User: The target is a cupin domain-containing protein from the Terrabacteria group: MSIHLDDMPVEIDQGDLQTRYLELGGMSIRYVRVPAGADMAPLLKGLPDDRCPSPHWGIVLTGALNVVHGDGSTETATAGSVYYWPPGHTATTEEPAEFIEVGPVEEMRQFYQHVRAMFSTHEEYEERS

The starting nanobody is: EVQLVESGGGLVQPGGSLRLSCAASGFTFSNYAMSWVRQAPGKGLEWVATIGVDESRKDYVDSVQGRFTISRDNAKKSLYLQMNSLRAEDTAVYYCARVRPLRFGFVYNYDKRGQGTLVTVSS

Modelled complex:
């Protein structure tokens, strides 16, 4: 079974920020598009060590992802990189990036539930006209 | 034109204090959440603290909790970071960043960032 990126169900669509998500073969599979200056860290507060608790596998399609691991080591995954990030990581972007993210369904669901709950708590940061 | 200009960086001994300032112009400052982020030499960007449109909500990375205080003065269009009990690991270029308002998402987006101010903590 295969599916084109354009046929993956849209999860979030806010212009330069988009995710598409489905479950295949017991794995969470997500297409992610993020703008320059994206940062996961503020939304990870409350997780163990304030870092992502799930392993992530994936491939960077465009741009690059800057990753900080739990031991303080860093890496940059550039376009074409196939990566594995053990639990305890965070990520940022300096320029726009697109990537495919794969992880175990249950851990990824719990991670995204947390991030969405933290994001909803930050809704009061909305721009006021 | 949106501008963010950081100041107040410098050389300080471990255990010392510094106060960083960020002057904002070209946008309605009081409508935006603001963050401090930092980049140590050879390292990636690290989130330090965020303050909401007023001072009702402040969040910090664990490594600075209890030592750093983020604040803002909306009348002066200024953001501040009081840094106490400084450590060598706090050495970095500190950036003032505007947080893009997003209704849904899983990341913060800093849609504007200043040029930074260098903080060096060394004996």
């Amino acid at each position: 079974m295969s599916i084109h990126l354009d046929d993956m169900p849209v999860e979030i669509d806010q212009g330069d920020l988009q995710t598409r998500y489905l479950e295949l073969g017991g794995m969470s599979i997500r297409y992610v598009r993020v703008p320059a200056g994206a940062d996961m860290a503020p939304l990870l507060k409350g997780l163990p060590d304030d870092r992502c608790p799930s392993p992530h596998w994936g491939i960077v399609l465009t741009g690059a992802l800057n990753v900080v691991h739990g031991d303080g080591s860093t890496e940059t995954a550039t376009a074409g990189s196939v990566y594995y990030w053990p639990p305890g990581h965070t990520a940022t972007t300096e320029e726009p990036a697109e990537f495919i993210e794969v992880g175990p369904v249950e851990e990824m669901r719990q991670f995204y539930q947390h991030v969405r709950a933290m994001f909803s708590t930050h809704e009061e940061y909305e721009e006021r006209s | 034109e949106v501008q963010l200009v950081e100041s107040g960086g410098g050389l300080v001994q471990p255990g010392g204090s510094l106060r960083l300032s960020c002057a904002a112009s070209g946008f309605t400052f009081s409508n935006y959440a603001m963050s401090w982020v930092r980049q140590a030499p050879g390292k990636g960007l690290e989130w330090v603290a965020t303050i909401g449109v007023d001072e009702s909500r402040k969040d910090y990375v664990d490594s600075v909790q209890g030592r750093f205080t983020i604040s803002r003065d909306n009348a002066k269009k200024s953001l501040y970071l009081q840094m106490n009990s400084l450590r060598a690991e706090d050495t970095a270029v500190y950036y003032c960043a505007r947080v893009r308002p997003l209704r849904f998402g899983f990341v913060y987006n800093y849609d504007k960032r200043g040029q930074g101010t260098l903080v060096t903590v060394s004996s």

How does it sit?

Reply: Mostly on CDR3, with residues numbered sequentially along each chain. Binder F106 rests against target I12, L17, T19, V32, V34 and Y112. The backbones of binder Y108 and Y110 hydrogen-bond to those of target D39 and G37, and binder R100 pairs with target D16. CDR2 reaches target H122 and Y125, while the framework meets target K45. All structures and binding effects here are computed, not measured.

Each trial makes replacements in the parent, the best binder so far, and is compared with it.

User: What does V107N+Y108L do?

Reply: It is predicted to diminish binding greatly. In the parent, V107 lies against target A38, D39 and M40, and binder Y108 touches target P42 and L43 and hydrogen-bonds to H122. The variant cannot be placed reliably. Added polarity or the lost ring could be responsible.

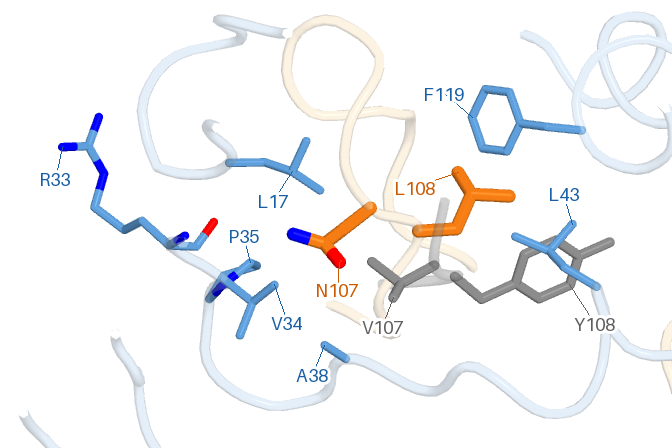
V107N+Y108L on the parent's pose near target A38, L43 and F119, with old side chains gray, new ones orange and target residues blue. Throughout, dashed lines are the polar contacts of just the one model drawn; the description keeps to bonds found in a majority of the models.

User: And L102I+Y110K?

Reply: This pair is expected to hurt badly. Binder L102 leans on target F119, and binder Y110 both rests on and hydrogen-bonds to target D39. No dependable arrangement emerges afterward, so the effects of altered branching and a missing aromatic ring remain unresolved.

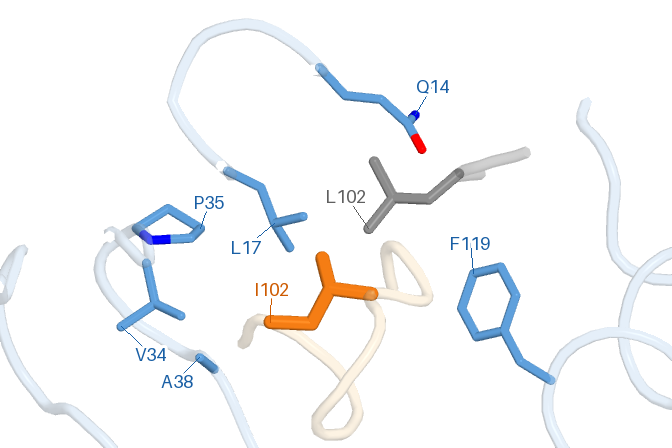
L102I on the parent's pose near target L17 and F119.

User: What about F104K+N109V?

Reply: It is predicted to boost binding and becomes the parent. Binder position 104 keeps its backbone hydrogen bond to target Q14. Binder 109 gives up hydrogen bonds to the target's A36 and G37 backbone, keeps P35 and adds L17. Binder L102 also gains target L17, and binder R57 gains target T121. Valine may suit this nonpolar patch, though neither replacement is isolated.

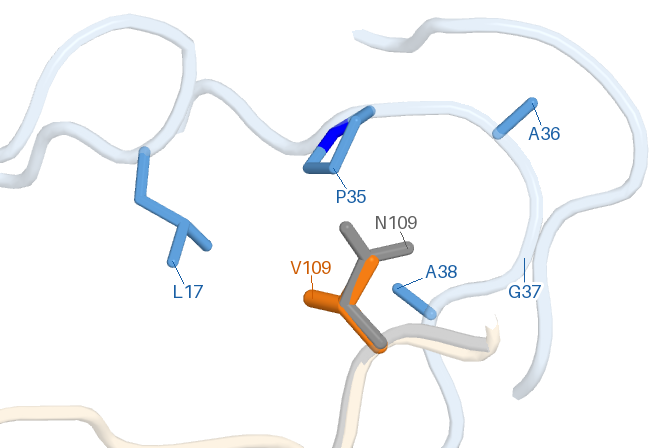
N109V beside target L17, P35, A36 and G37.

User: How does P101Y+F106Y fare?

Reply: It is computed to be strongly unfavorable. Binder P101 touches target E126, while binder F106 occupies the hydrophobic patch around target I12 and V32. A hydroxyl there could be costly to bury, but the variant's placement is uncertain and either replacement might contribute.

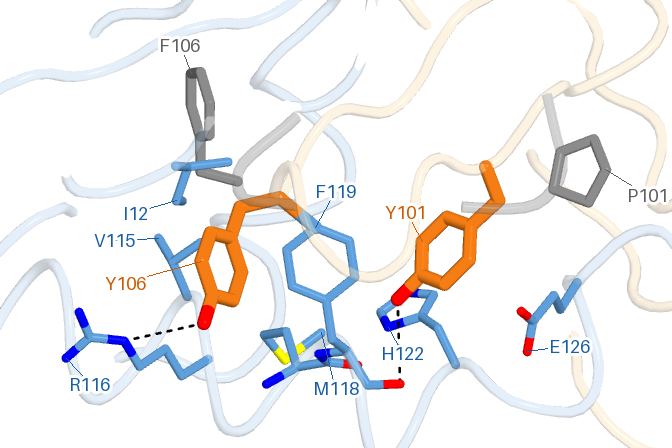
P101Y+F106Y with target I12, F119, H122 and E126.

User: What does Y108D do?

Reply: It is predicted to bind far more weakly. The parent's tyrosine spans target P42, L43, F119 and H122. The new contacts cannot be trusted, but a short, charged aspartate probably covers this largely nonpolar surface poorly and may repel target D39.

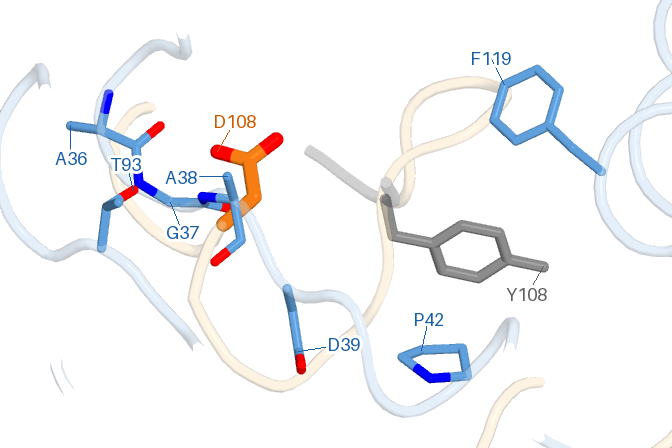
Y108D on the parent's pose near target D39, P42 and F119.

User: And N31L, in CDR1?

Reply: It is expected to hurt. Binder N31 has no consistent partner, and leucine only grazes target Y125, while binder P101 loses target E126. The added hydrophobic surface seems to find too little to cover.

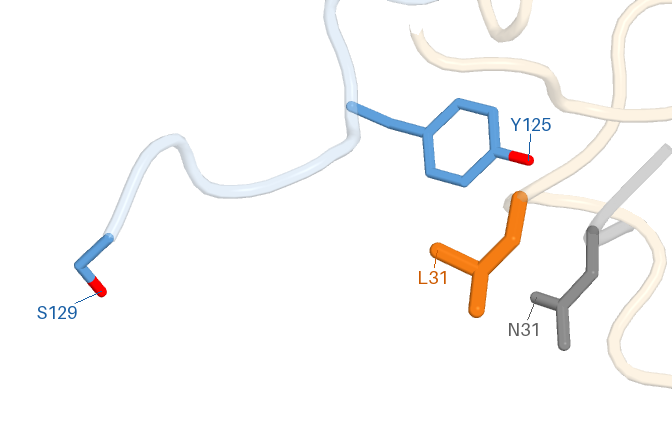
N31L near target Y125 and S129.

User: What happens with R100I+Y108S?

Reply: Binding is predicted to diminish sharply. Isoleucine cannot keep binder R100's salt bridge to target D16, and serine lacks the ring that covers target P42 and L43. Both losses plausibly matter, though no reliable structure shows what takes their place.

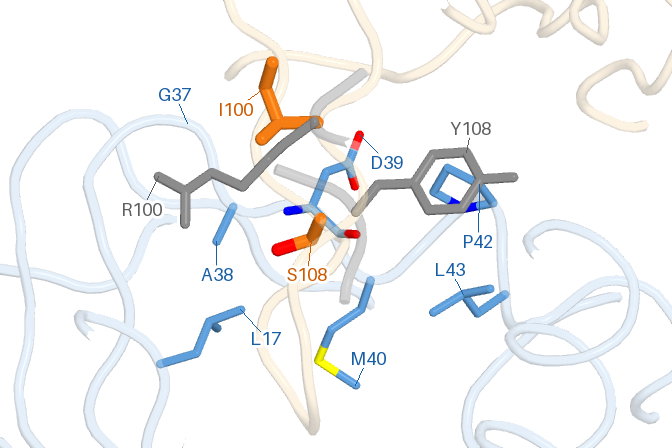
R100I+Y108S on the parent's pose near target D39, P42 and L43.

User: How about P101K+G105V?

Reply: Predicted binding is essentially unchanged, so the parent stays. Binder 101 loses target E126. Binder G105 only brushes the target, whereas valine settles against target L17 and F119. Meanwhile, binder L102 and V109 trade target L17 for Q14 and A38 respectively, and binder R57 loses target T121. Gains and losses may cancel.

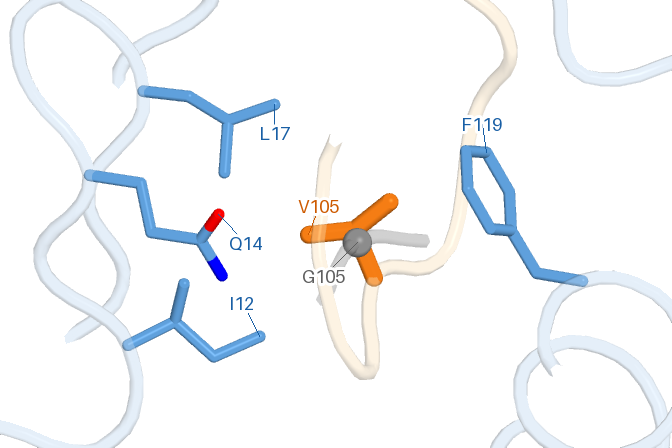
G105V among target I12, Q14, L17 and F119.

User: What does P101Y+V109W give?

Reply: The result is computed to be very unfavorable. In the parent, P101 meets target E126, and the binder's V109 fits against target L17 and P35. Tryptophan may be too large there, but without a trustworthy placement that remains a guess.

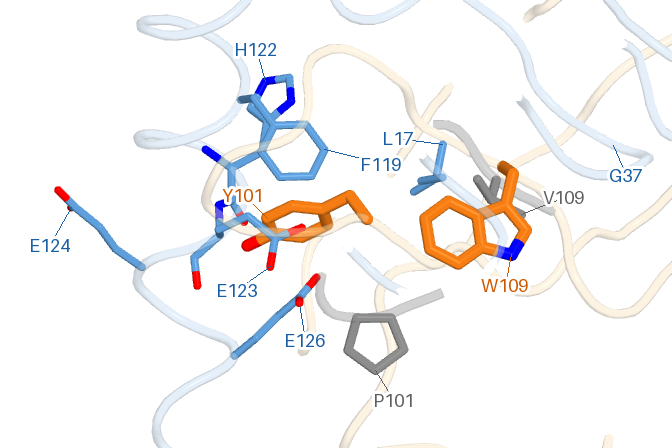
P101Y+V109W on the parent's pose near target L17, H122 and E126.

User: And K104P+V109W?

Reply: This is also predicted to bind far more weakly. Binder K104 makes a backbone hydrogen bond to target Q14, and proline, rigid and lacking an amide hydrogen, could distort that stretch. The new contacts are uncertain. Sharing V109W with the previous trial makes tryptophan more suspect, without isolating it.

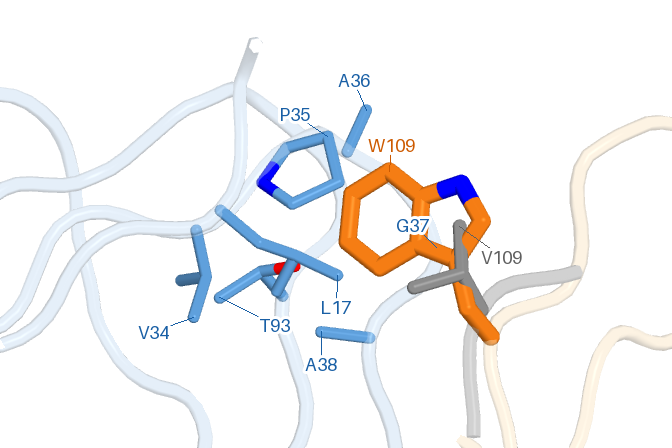
V109W on the parent's pose near target L17, P35 and A38.

User: What about L102Y?

Reply: It is predicted to bind more tightly and is carried forward. Tyrosine keeps leucine's contacts with target L17 and F119 and adds a hydrogen bond to D16. Nearby, binder K104 settles against target Q14, binder V109 shifts from target L17 to A38, and binder P101 loosens from target E126. A ring with a polar tip appears to suit this border between nonpolar and acidic surface.

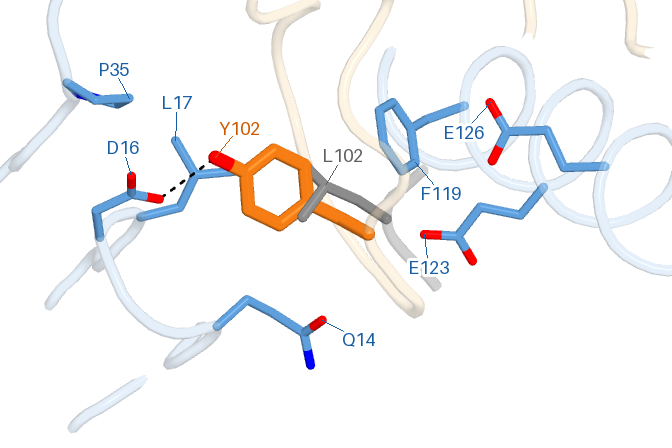
L102Y with target D16, L17 and F119.

User: How does Y102L+K104F compare?

Reply: It is expected to hurt. Binder 102 keeps target L17 and F119 but loses its hydrogen bond to D16. Binder 104 retains target Q14 but loses a backbone hydrogen bond to E123, and binder R103 loses its own to target Q14. This fits a preference for tyrosine at 102, leaving phenylalanine's share unclear.

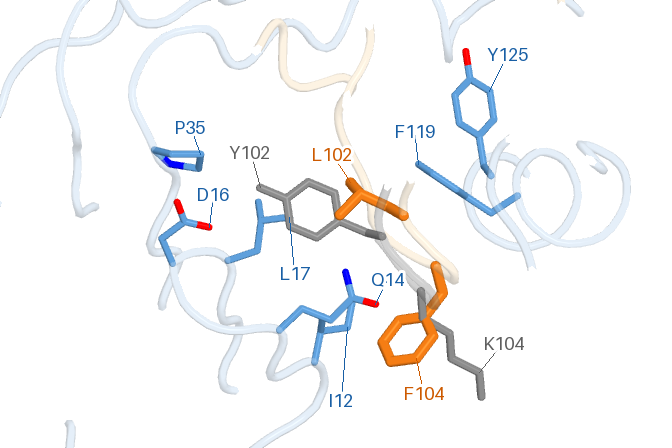
Y102L+K104F near target Q14, D16, L17 and F119.

User: What does F106G+Y108L do?

Reply: It is predicted to diminish binding severely. The binder loses the rings that cover the target's I12 and V32 patch and its P42 and F119 surface. No reliable pose remains, and glycine may additionally loosen the loop.

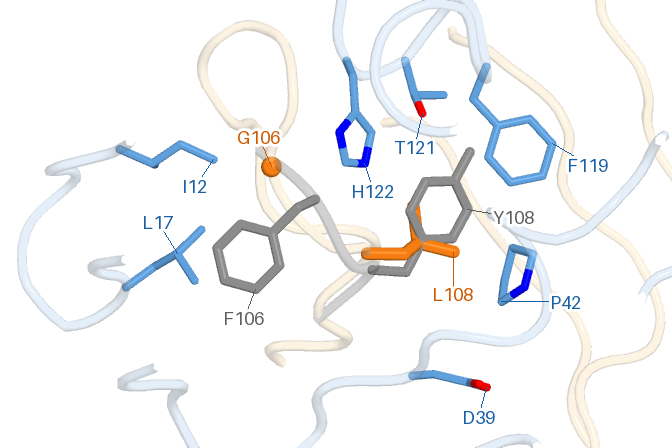
F106G+Y108L with target I12, L17, P42 and F119.

User: And D59Y, in CDR2?

Reply: It is computed to be highly unfavorable. Aspartate hydrogen-bonds to target H122, whereas tyrosine simply rests against it. That hardly explains so large an effect; added bulk or the loss of negative charge near target K45 may contribute.

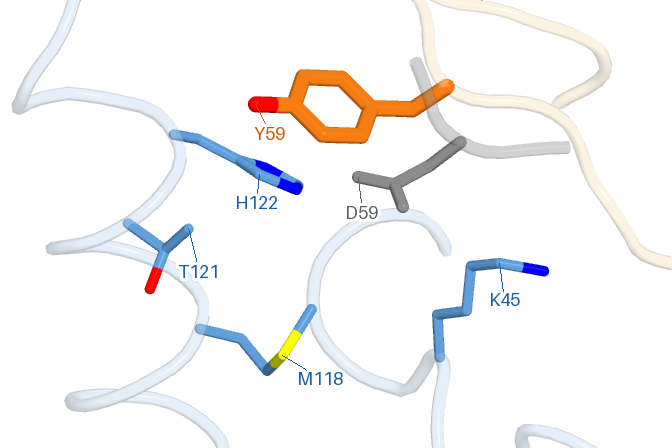
D59Y near target K45 and H122.

User: What about A33Y+P101Y?

Reply: The pair is expected to help and becomes the parent. Binder 33, in CDR1, moves from target E126 to H122, and binder 101 goes from skimming target E126 to lying against both. Binder R57 gains a hydrogen bond to the target's M118 backbone, and binder D59 meets target K45. Binder D59 and Y108 lose their hydrogen bonds to target H122, and Y108 no longer rests on it. The new rings may compensate by covering this helix, though their contributions cannot be separated. Since Y101 is accommodated here, suspicion in its earlier trials shifts toward F106Y and V109W.

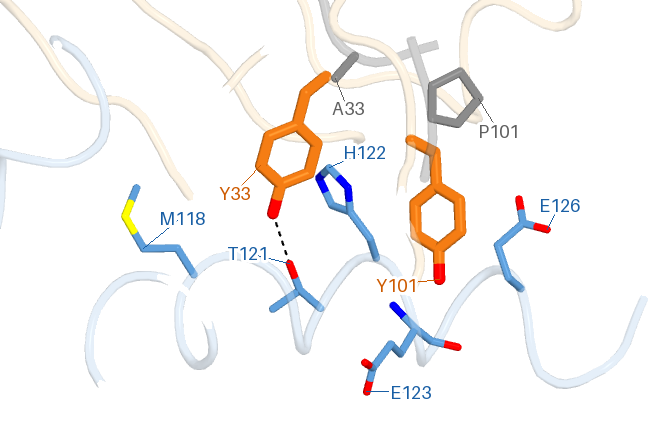
A33Y+P101Y beside target M118, H122 and E126.

User: How does K104F+Y110K fare?

Reply: It is predicted to bind much more weakly. Binder K104 lies along target I12, Q14 and R116, and binder Y110 holds target G37 and D39. The variant has no dependable placement. Both trials containing Y110K fare very poorly, suggesting that this tyrosine matters, although it is never replaced alone.

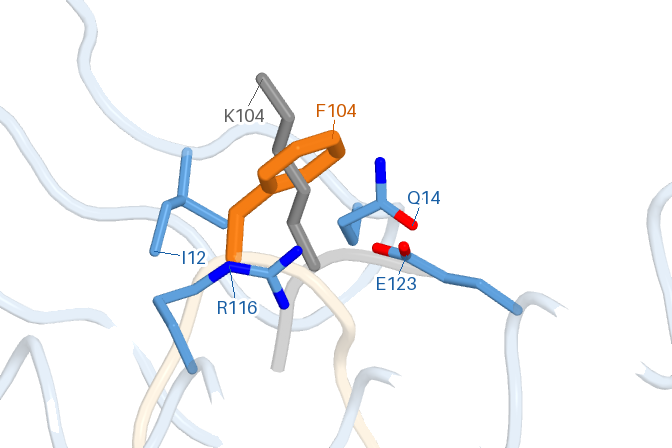
K104F on the parent's pose near target I12, Q14 and R116.

User: Which design ranks highest?

Reply: The one carrying A33Y+P101Y+L102Y+F104K+N109V, predicted to bind far more tightly than the start, with a confidently modelled interface: EVQLVESGGGLVQPGGSLRLSCAASGFTFSNYYMSWVRQAPGKGLEWVATIGVDESRKDYVDSVQGRFTISRDNAKKSLYLQMNSLRAEDTAVYYCARVRYYRKGFVYVYDKRGQGTLVTVSS

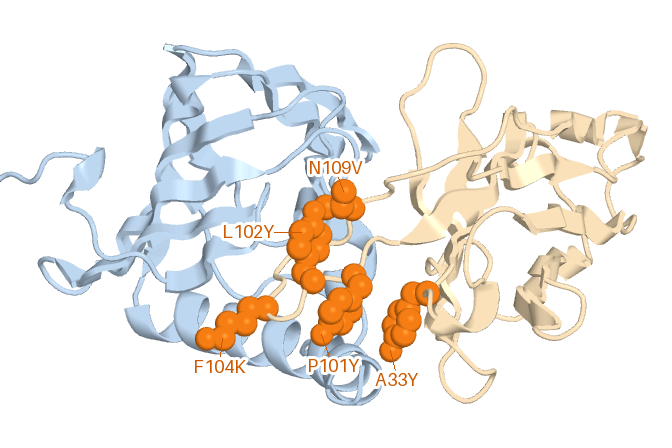
The whole final complex, target pale blue and binder pale orange, with side chains that differ from the start as orange spheres.

User: What does this target want from a binder?

Reply: The predictions favor an aromatic CDR3 core: binder F106 on the target's hydrophobic strands, binder Y108 over target P42, L43 and F119, and binder Y110 against target D39. Compact valines at binder 107 and 109 sit between them, and backbone hydrogen bonds align the loop with target G37 and D39.

Around that core, they favor binder R100 and Y102 as charged and hydrogen-bonding partners for target D16, binder K104 along target Q14, and binder Y33 and Y101 together on the helix bearing target H122. Binder W47, D59, Y60 and D62 surround target K45.

They disfavor aspartate at binder 108, tyrosine at 59 and, less strongly, leucine at 31. Paired replacements also suggest avoiding smaller side chains at 106 or 108, a hydroxyl at 106, tryptophan at 109 and lysine at 110.